Designing a minibinder against a bacterial retaining alpha-galactosidase

This site on a bacterial retaining alpha-galactosidase mixes greasy side chains with charged groups and exposed backbone. A binder has to cover the nonpolar surface without stranding the polar atoms, which need new partners when their water is displaced.

Target sequence: MSQGTRCRQLAQYVIFESPLNMLCDNPTNYMKEPLCTNFIAKIPTVWDETIAISAEVAKHIVVARRSGKDWYIGGMTDWDKRAVEVDLSFLPAGTYKVEYFVDGINADKVAMDFKHGEAPFKSGEKLTVHMAPGGGFAAKLSLVK

Starting minibinder, 73 residues in three helices: DNDEEAEYSYLVSVAMIKIISAMLKRKGLTKGRFSNAEMAEYDRHVREIAAQIRGMSRDEALDRIEKFAARLQ

This is the structural model for those sequences.
Amino acid sequence: MSQGTRCRQLAQYVIFESPLNMLCDNPTNYMKEPLCTNFIAKIPTVWDETIAISAEVAKHIVVARRSGKDWYIGGMTDWDKRAVEVDLSFLPAGTYKVEYFVDGINADKVAMDFKHGEAPFKSGEKLTVHMAPGGGFAAKLSLVK
Amino acid sequence: DNDEEAEYSYLVSVAMIKIISAMLKRKGLTKGRFSNAEMAEYDRHVREIAAQIRGMSRDEALDRIEKFAARLQ
Repeated sequence: MSQGTRCRQLAQYVIFESPLNMLCDNPTNYMKEPLCTNFIAKIPTVWDETIAISAEVAKHIVVARRSGKDWYIGGMTDWDKRAVEVDLSFLPAGTYKVEYFVDGINADKVAMDFKHGEAPFKSGEKLTVHMAPGGGFAAKLSLVK
Repeated sequence: DNDEEAEYSYLVSVAMIKIISAMLKRKGLTKGRFSNAEMAEYDRHVREIAAQIRGMSRDEALDRIEKFAARLQ
């Protein structure tokens, strides 16, 4: 069985309120991947809102959390791969710069490597996110003005 | 061992899924808002189950997680 993806680990920092989420991985390994460590460093430890935007009993969860005007989303699946719909209707009206980490956006044959990117999305959009077995995804959403 | 820590970390993340799902079901919801107090409760539950399952086999841990989550409903 897979030990979970790097994106799942990033999602845990959004969903579980602990900057010392050492339960998931060795901190030295995180220090060797600047994209991941830079993202973790941005994650707030104090949240203003928390919304479970998607859940299936005991099989997957997608949680959004807000700190100030910034939002973070973390999603995790059990050992089954999943495609989940992430509905951005919880966001205040506007266009958001979305920095994301995903297991494999279109379920291609890219192994357990994560994909990182930035793209604009509007509030109210519905996005399909693919998670590998034992996978996840994470995102930071900031309003463009 | 790195494999043991990765297995433990994975099991804790499974507990995270089951506990938040159980708390939603307790509210009669499949999605929705959590207050800061509810998120503090969630954090306590995750820390508690993480402590209970350290050192357990996968099967033992999953059984304990299931029973733990069931009590929250």

Every structure and outcome here is computed, so each verdict is a model's prediction of binding and none is a measurement. Mutations always refer to the binder. Each candidate is built on the working design, the best so far, and compared with it.

Q: Binder L24, in helix 1, rests against target A52. What does L24V do?

A: It gives a poorer predicted binder. V24 only grazes target A52, probably because valine is a carbon shorter and cannot reach as far.

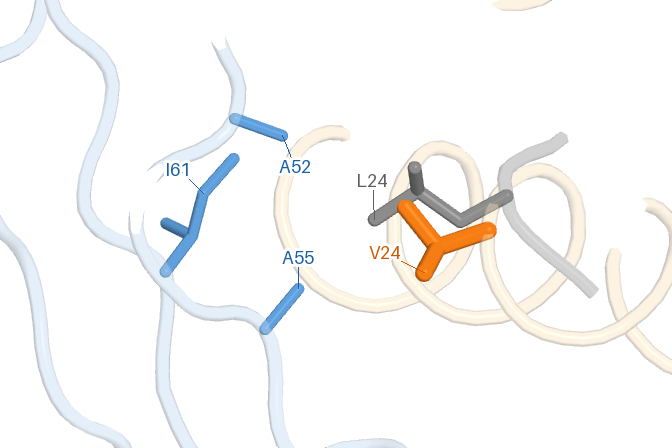
L24V beside target A52, A55 and I61, with the old side chain gray, the new one orange and target residues blue. In every panel, a dashed line is a polar contact in that particular model; a bond that most other predictions lack is treated as absent in the text.

Q: Binder A50, in helix 2, just brushes target L23. How does A50W fare?

A: This is a far poorer predicted binder. W50 lies against target M22, while binder S13 stops packing against target R8 and binder D43 shifts from target F16 to E17. The large indole may force the helices to readjust.

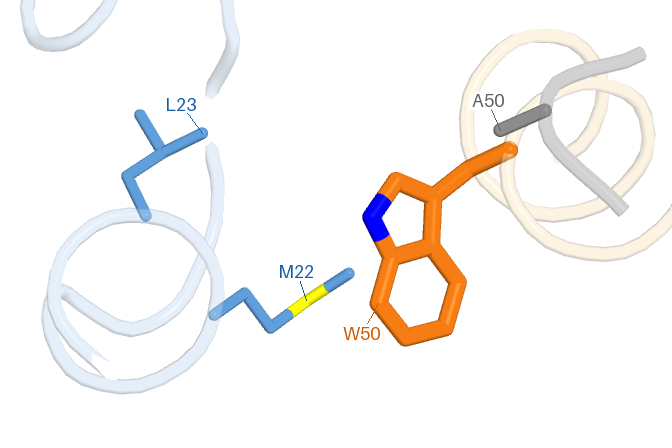
A50W with target M22 and L23.

Q: In helix 1, binder S21 hydrogen-bonds to the backbone of target A58. What follows from S21F?

A: A poorer predicted binder results. F21 meets target V57 and A58, but the hydrogen bond goes, as does packing elsewhere against target R8 and I15. The ring is probably too bulky for this spot.

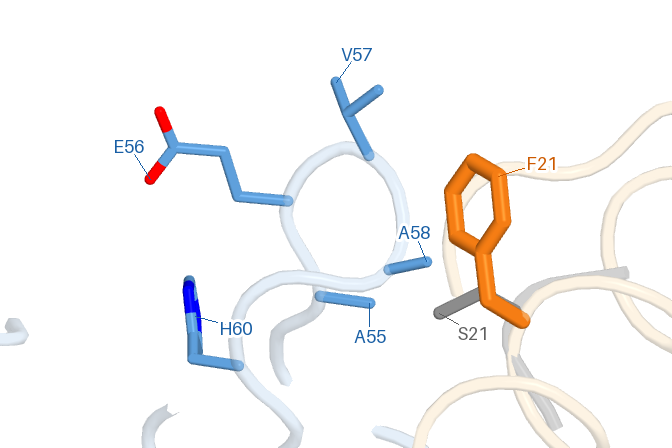
S21F among target A55, E56, V57, A58 and H60.

Q: Binder R54, in a loop, makes glancing contact with target L23. What about R54L?

A: The candidate is a poorer predicted binder. L54 has no lasting target contact, and binder I17 loses target I61. The faint original contact does little to explain the result.

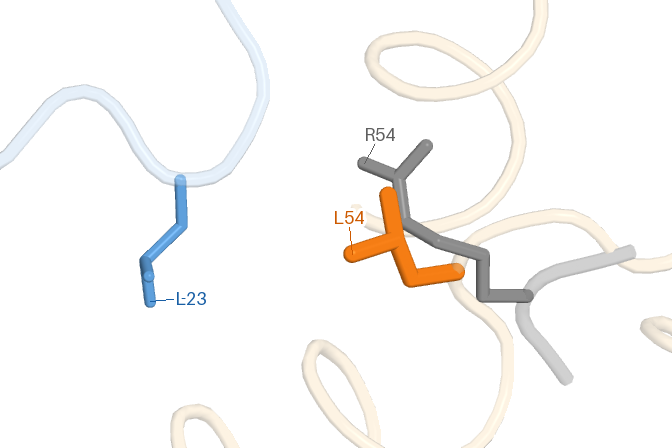
R54L near target L23.

Q: Binder A6 in helix 1 touches target Q3, and binder N36 in helix 2 skims target W47 and D48. In the loop between, R33 forms a salt bridge with target E49 and touches I51, while F34 pairs backbone to backbone with target T50 and touches A52. What does A6K+R33E+F34Y+N36L do?

A: It makes a far poorer predicted binder, which cannot be placed reliably on the target. Repulsion between binder E33 and target E49 is plausible, but no single mutation can be blamed.

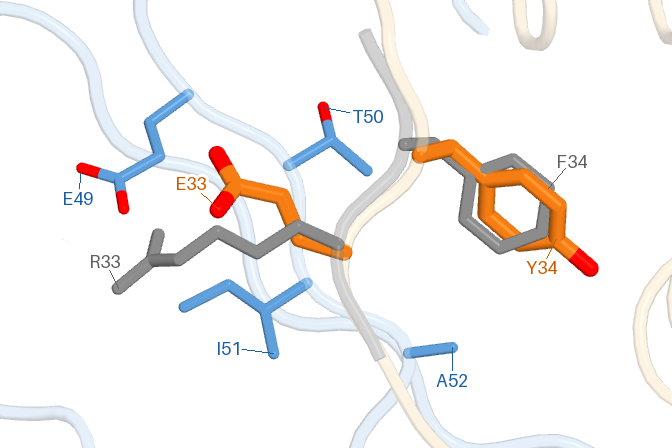
R33E+F34Y alongside target E49, T50, I51 and A52.

Q: Binder I17, in helix 1, nestles among target A58, K59, H60, I61, M76 and T77. How does I17M compare?

A: It is a better predicted binder and becomes the working design. M17 gives up target A58 and K59 but keeps the rest, and binder Y42 and R58 gain hydrogen bonds to the backbone of target I15 and S2, respectively. Flexible, unbranched methionine may let the binder settle differently.

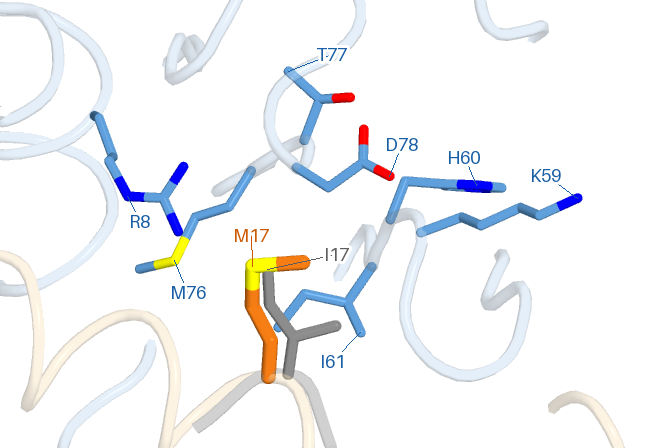
I17M with target H60, I61, M76, T77 and their neighbours.

Q: Binder A6, in helix 1, now only grazes target Q3. What happens with A6E?

A: The result is a better predicted binder, so the working design now carries A6E+I17M. E6 reaches target T28 and Y30, suggesting that the longer side chain uses surface that alanine leaves uncovered.

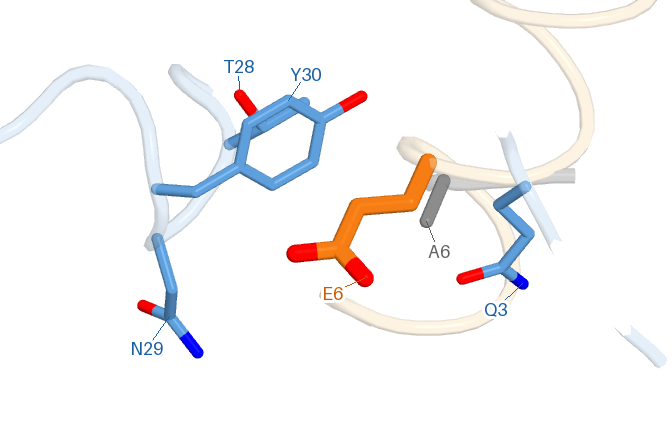
A6E near target Q3, T28, N29 and Y30.

Q: Binder S9, in helix 1, hydrogen-bonds to target Q12 through both backbone and side chain. What does S9N change?

A: It is a comparable predicted binder and is not kept. N9 retains the backbone bond while its side chain turns to target Y30, apparently an even exchange.

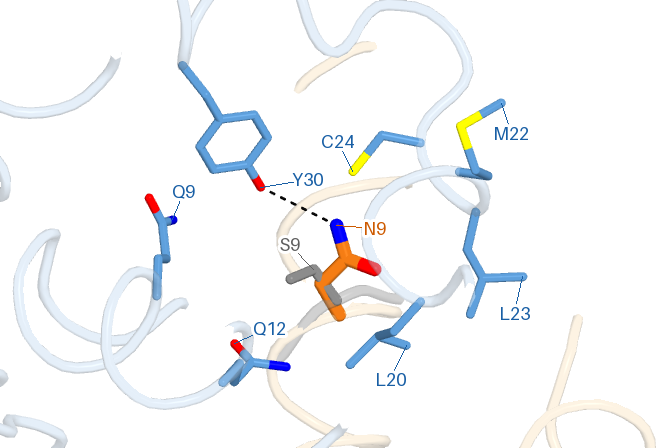
S9N with target Q12, Y30 and surrounding residues.

Q: Binder E7 and K18 in helix 1 and R54 in a loop lightly touch target Q3, A58 and D25, respectively. Binder M39 in helix 2 leans on target T50. How does E7D+K18M+M39Q+R54A fare?

A: It is a far poorer predicted binder. Q39 hydrogen-bonds to target W47 and T50 and binder M18 sits against target A58, but binder A54 loses touch and contacts at the start of helix 1 disappear. The new bonds seem not to offset the losses, whose source this candidate cannot isolate.

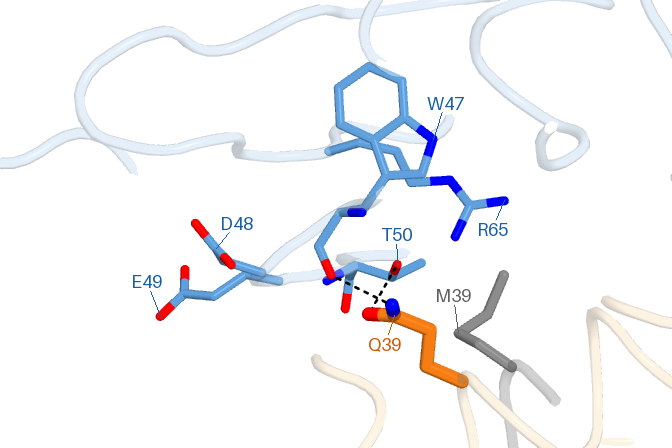
M39Q beside target W47, D48, E49, T50 and R65.

Q: Binder S21 now touches target V57, and binder F34 pairs with the backbone of target T50. Binder D43 in helix 2 lies near the like-charged target E17, and binder R58 in helix 3 skims target M1, S2, Q3 and W79. What comes of S21W+F34S+D43K+R58Y?

A: A far poorer predicted binder emerges, with no trustworthy bound arrangement to inspect. Bulk at binder position 21 is a suspect, given S21F, though any of the mutations could contribute.

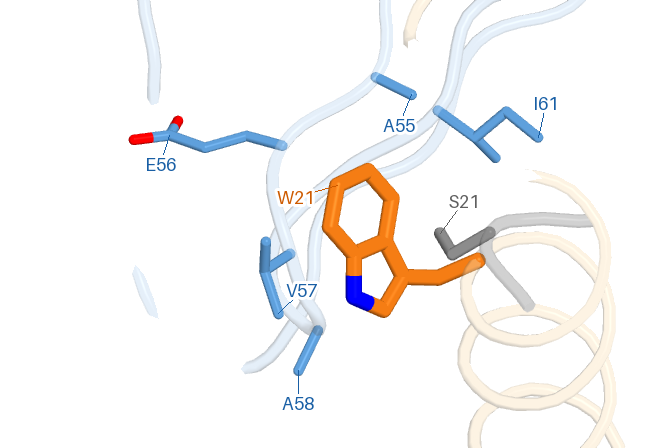
S21W with target A55, E56, V57, A58 and I61.

Q: Binder S13, in helix 1, hydrogen-bonds to target R8 and sits against target Q12 and M76. What does S13V do?

A: It yields a far poorer predicted binder. V13 touches target R8 and M76 but has no hydroxyl to offer, and binder S9 loses its backbone bond to target Q12. Covering the arginine without a polar partner probably unsettles the helix.

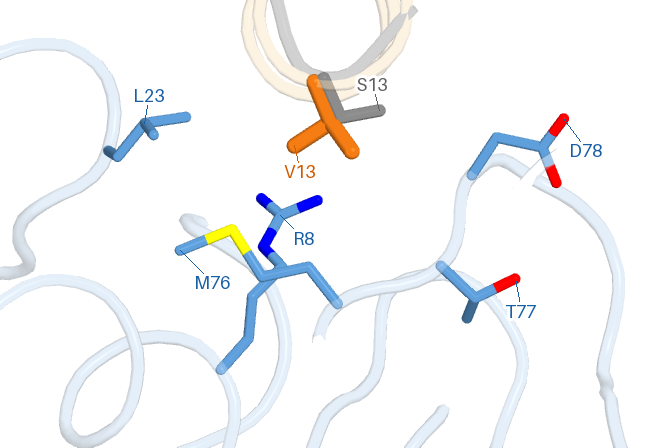
S13V with target R8, L23, M76, T77 and D78, the old binder laid onto the new pose.

Q: Binder K31, in the loop after helix 1, lies against target I53. How does K31F compare?

A: This candidate is a poorer predicted binder. F31 merely brushes target A52, I53 and S54. Lysine's flexible carbon chain may fit this strand more closely than a rigid ring can.

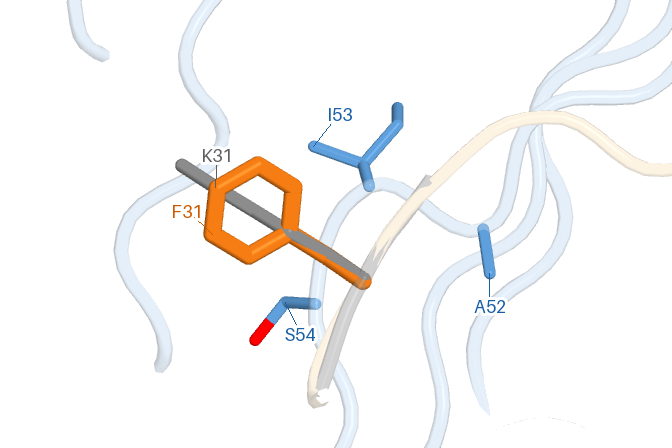
K31F beside target A52, I53 and S54.

Q: Binder M39, in helix 2, rests on target T50. What does M39Q do alone?

A: It makes a poorer predicted binder. Q39 hydrogen-bonds to target T50 and the W47 backbone, and binder D43 gains a salt bridge to target R65, while binder Y42 loses target F16. The bonds may not repay the cost of stripping water from the amide. The larger drop with E7D+K18M+M39Q+R54A suggests that the other mutations there add harm.

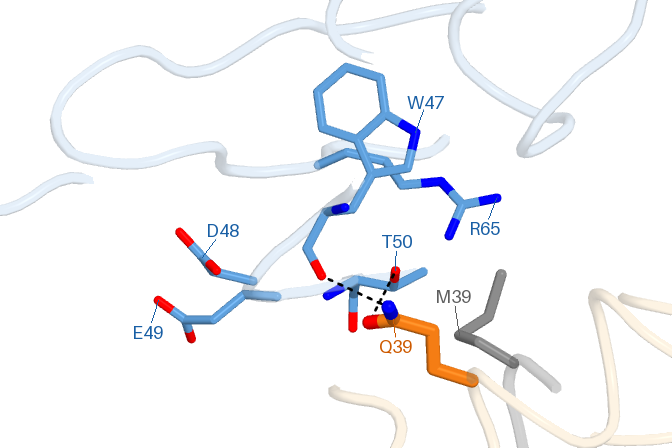
M39Q with target W47, D48, E49, T50 and R65.

Q: In helix 1, binder Y10 touches target Q3, R8 and W79, hydrogen-bonding to W79. Binder M17 covers target H60, I61, M76 and T77, and binder I20 meets target I61. In helix 2, binder D43 remains close to target E17. What happens with Y10M+M17I+I20M+D43Q?

A: This is a better predicted binder and becomes the working design, keeping A6E and undoing I17M. Binder M10 loses the hydrogen bond but adds target D78 and G134, binder I17 regains target A58 and K59, and binder M20 extends to target V63. Binder Q43 hydrogen-bonds to the backbone of target I15 and E17 and lies against F16. Relieved charge repulsion and broader packing are likely reasons, though the credit cannot be divided.

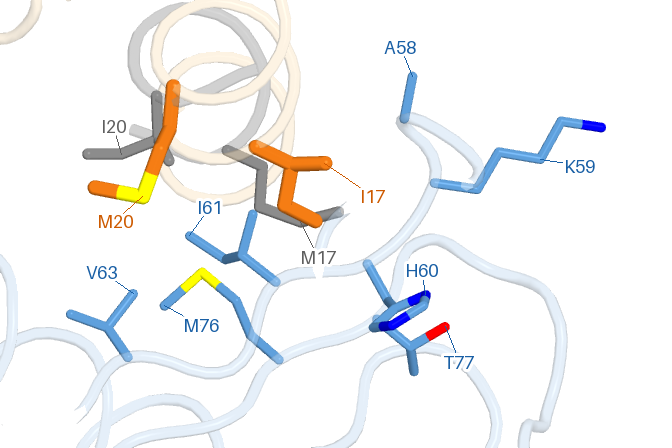
M17I+I20M among target A58, K59, H60, I61, V63, M76 and T77.

Q: Binder S21, in helix 1, now rests against target A58. What follows from S21A?

A: It is about as good a predicted binder, and serine stays. A21 keeps the same contact. Together with the aromatic substitutions, this suggests that small size matters more here than the hydroxyl.

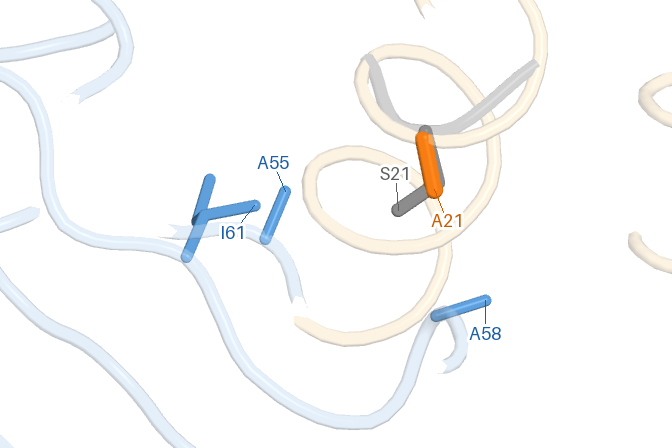
S21A near target A55, A58 and I61.

Q: Binder Y42, in helix 2, sits on target I15. How does Y42F fare?

A: The two are similar predicted binders, so tyrosine remains. F42 still meets target I15, implying that the ring supplies the useful contact.

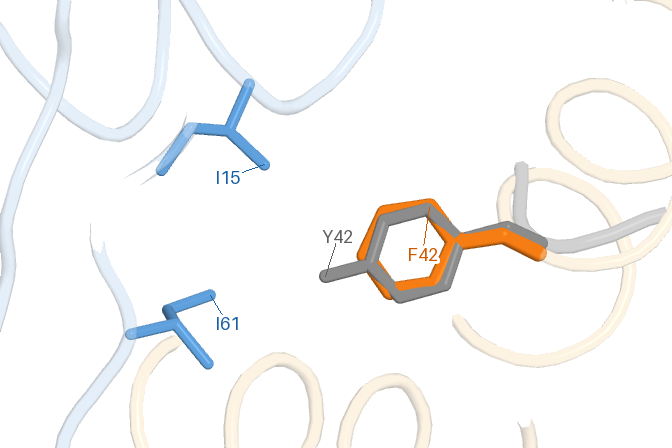
Y42F with target I15 and I61.

Q: Binder S13, in helix 1, now hydrogen-bonds to target R8 and Q12. What does S13T do?

A: It gives a roughly equal predicted binder and is not adopted. T13 keeps both bonds and adds target M76, although binder E6 loses a salt bridge and binder S9 its backbone bonds. Threonine is shaped like valine, so the contrast with S13V, made on an earlier working design, points to the hydroxyl.

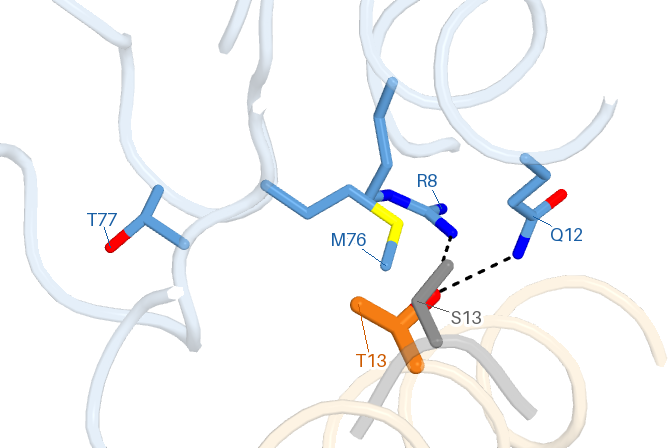
S13T beside target R8, Q12, M76 and T77.

Q: In helix 1, binder I17 fills the patch around target I61 and binder L24 touches target A52. In helix 2, binder M39 meets target T50, while binder R47 lies on target F16 and hydrogen-bonds to the E17 backbone. What comes of I17L+L24N+M39L+R47W?

A: The candidate is a far poorer predicted binder. Binder L17 loses target A58, K59 and T77, and binder N24 scarcely reaches target A52, though L39 keeps its contact. Binder W47 trades its partners for target P19, L20 and L23. The losses probably add up, but none is isolated.

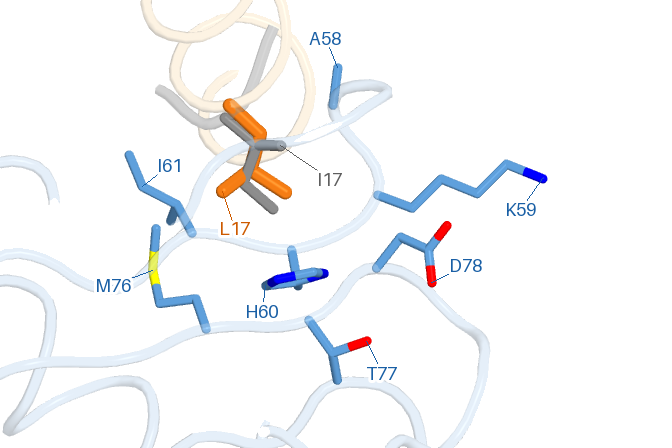
I17L among target A58, K59, H60, I61, M76, T77 and D78.

Q: Binder R58, in helix 3, leans on target W79. What does R58T change?

A: As a predicted binder it is essentially unchanged, and arginine stays. T58 touches target M1 instead, suggesting a tolerant position.

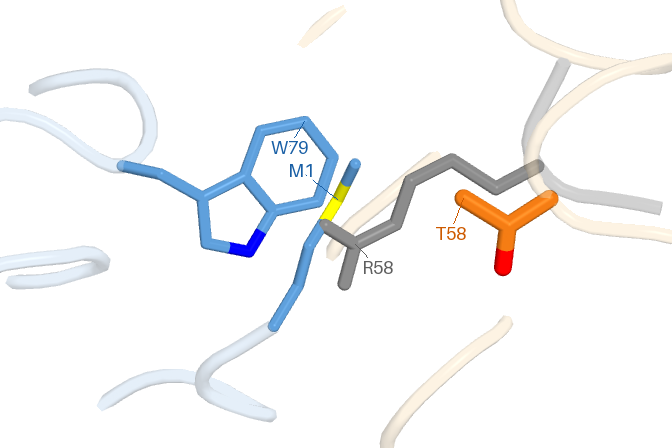
R58T with target M1 and W79.

The best design overall carries A6E+Y10M+I20M+D43Q. It is a far better predicted binder than the start, with a confidently modelled interface.

Final sequence: DNDEEEEYSMLVSVAMIKIMSAMLKRKGLTKGRFSNAEMAEYQRHVREIAAQIRGMSRDEALDRIEKFAARLQ

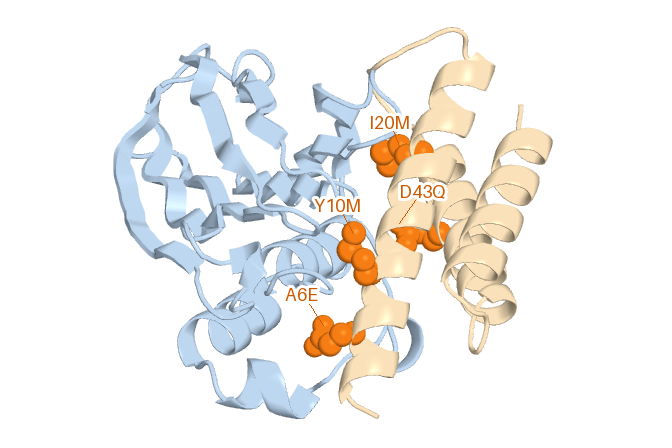
The final complex, with the target pale blue, the binder pale orange and side chains that differ from the start as orange spheres.

The predictions favor a helix 1 that matches the target's chemistry along its length. Glutamate at binder position 6 reaches target R6 and Q9 in the final model. Small polar residues at binder positions 9 and 13 serve target R8 and Q12, with a hydroxyl favored at 13. Nonpolar binder M10, M16, I17, M20 and L24 cover the surface running from target W79 across M76 and I61 to A52, and binder position 21 does best kept small.

In the favored loop, binder G32 and F34 pair with the target's strand backbone, binder K31 lies on target I53, and binder R33 meets target E49. Helix 2 supplies methionine at 39, an aromatic ring at 42, and a neutral amide at 43 that joins binder R47 in bonding to the backbone around target E17. The predictions argue against large rings at binder positions 21, 31 and 50, a shorter side chain at 24, valine at 13 and leucine at 54. They also disfavor glutamine at 39, despite the hydrogen bonds it adds.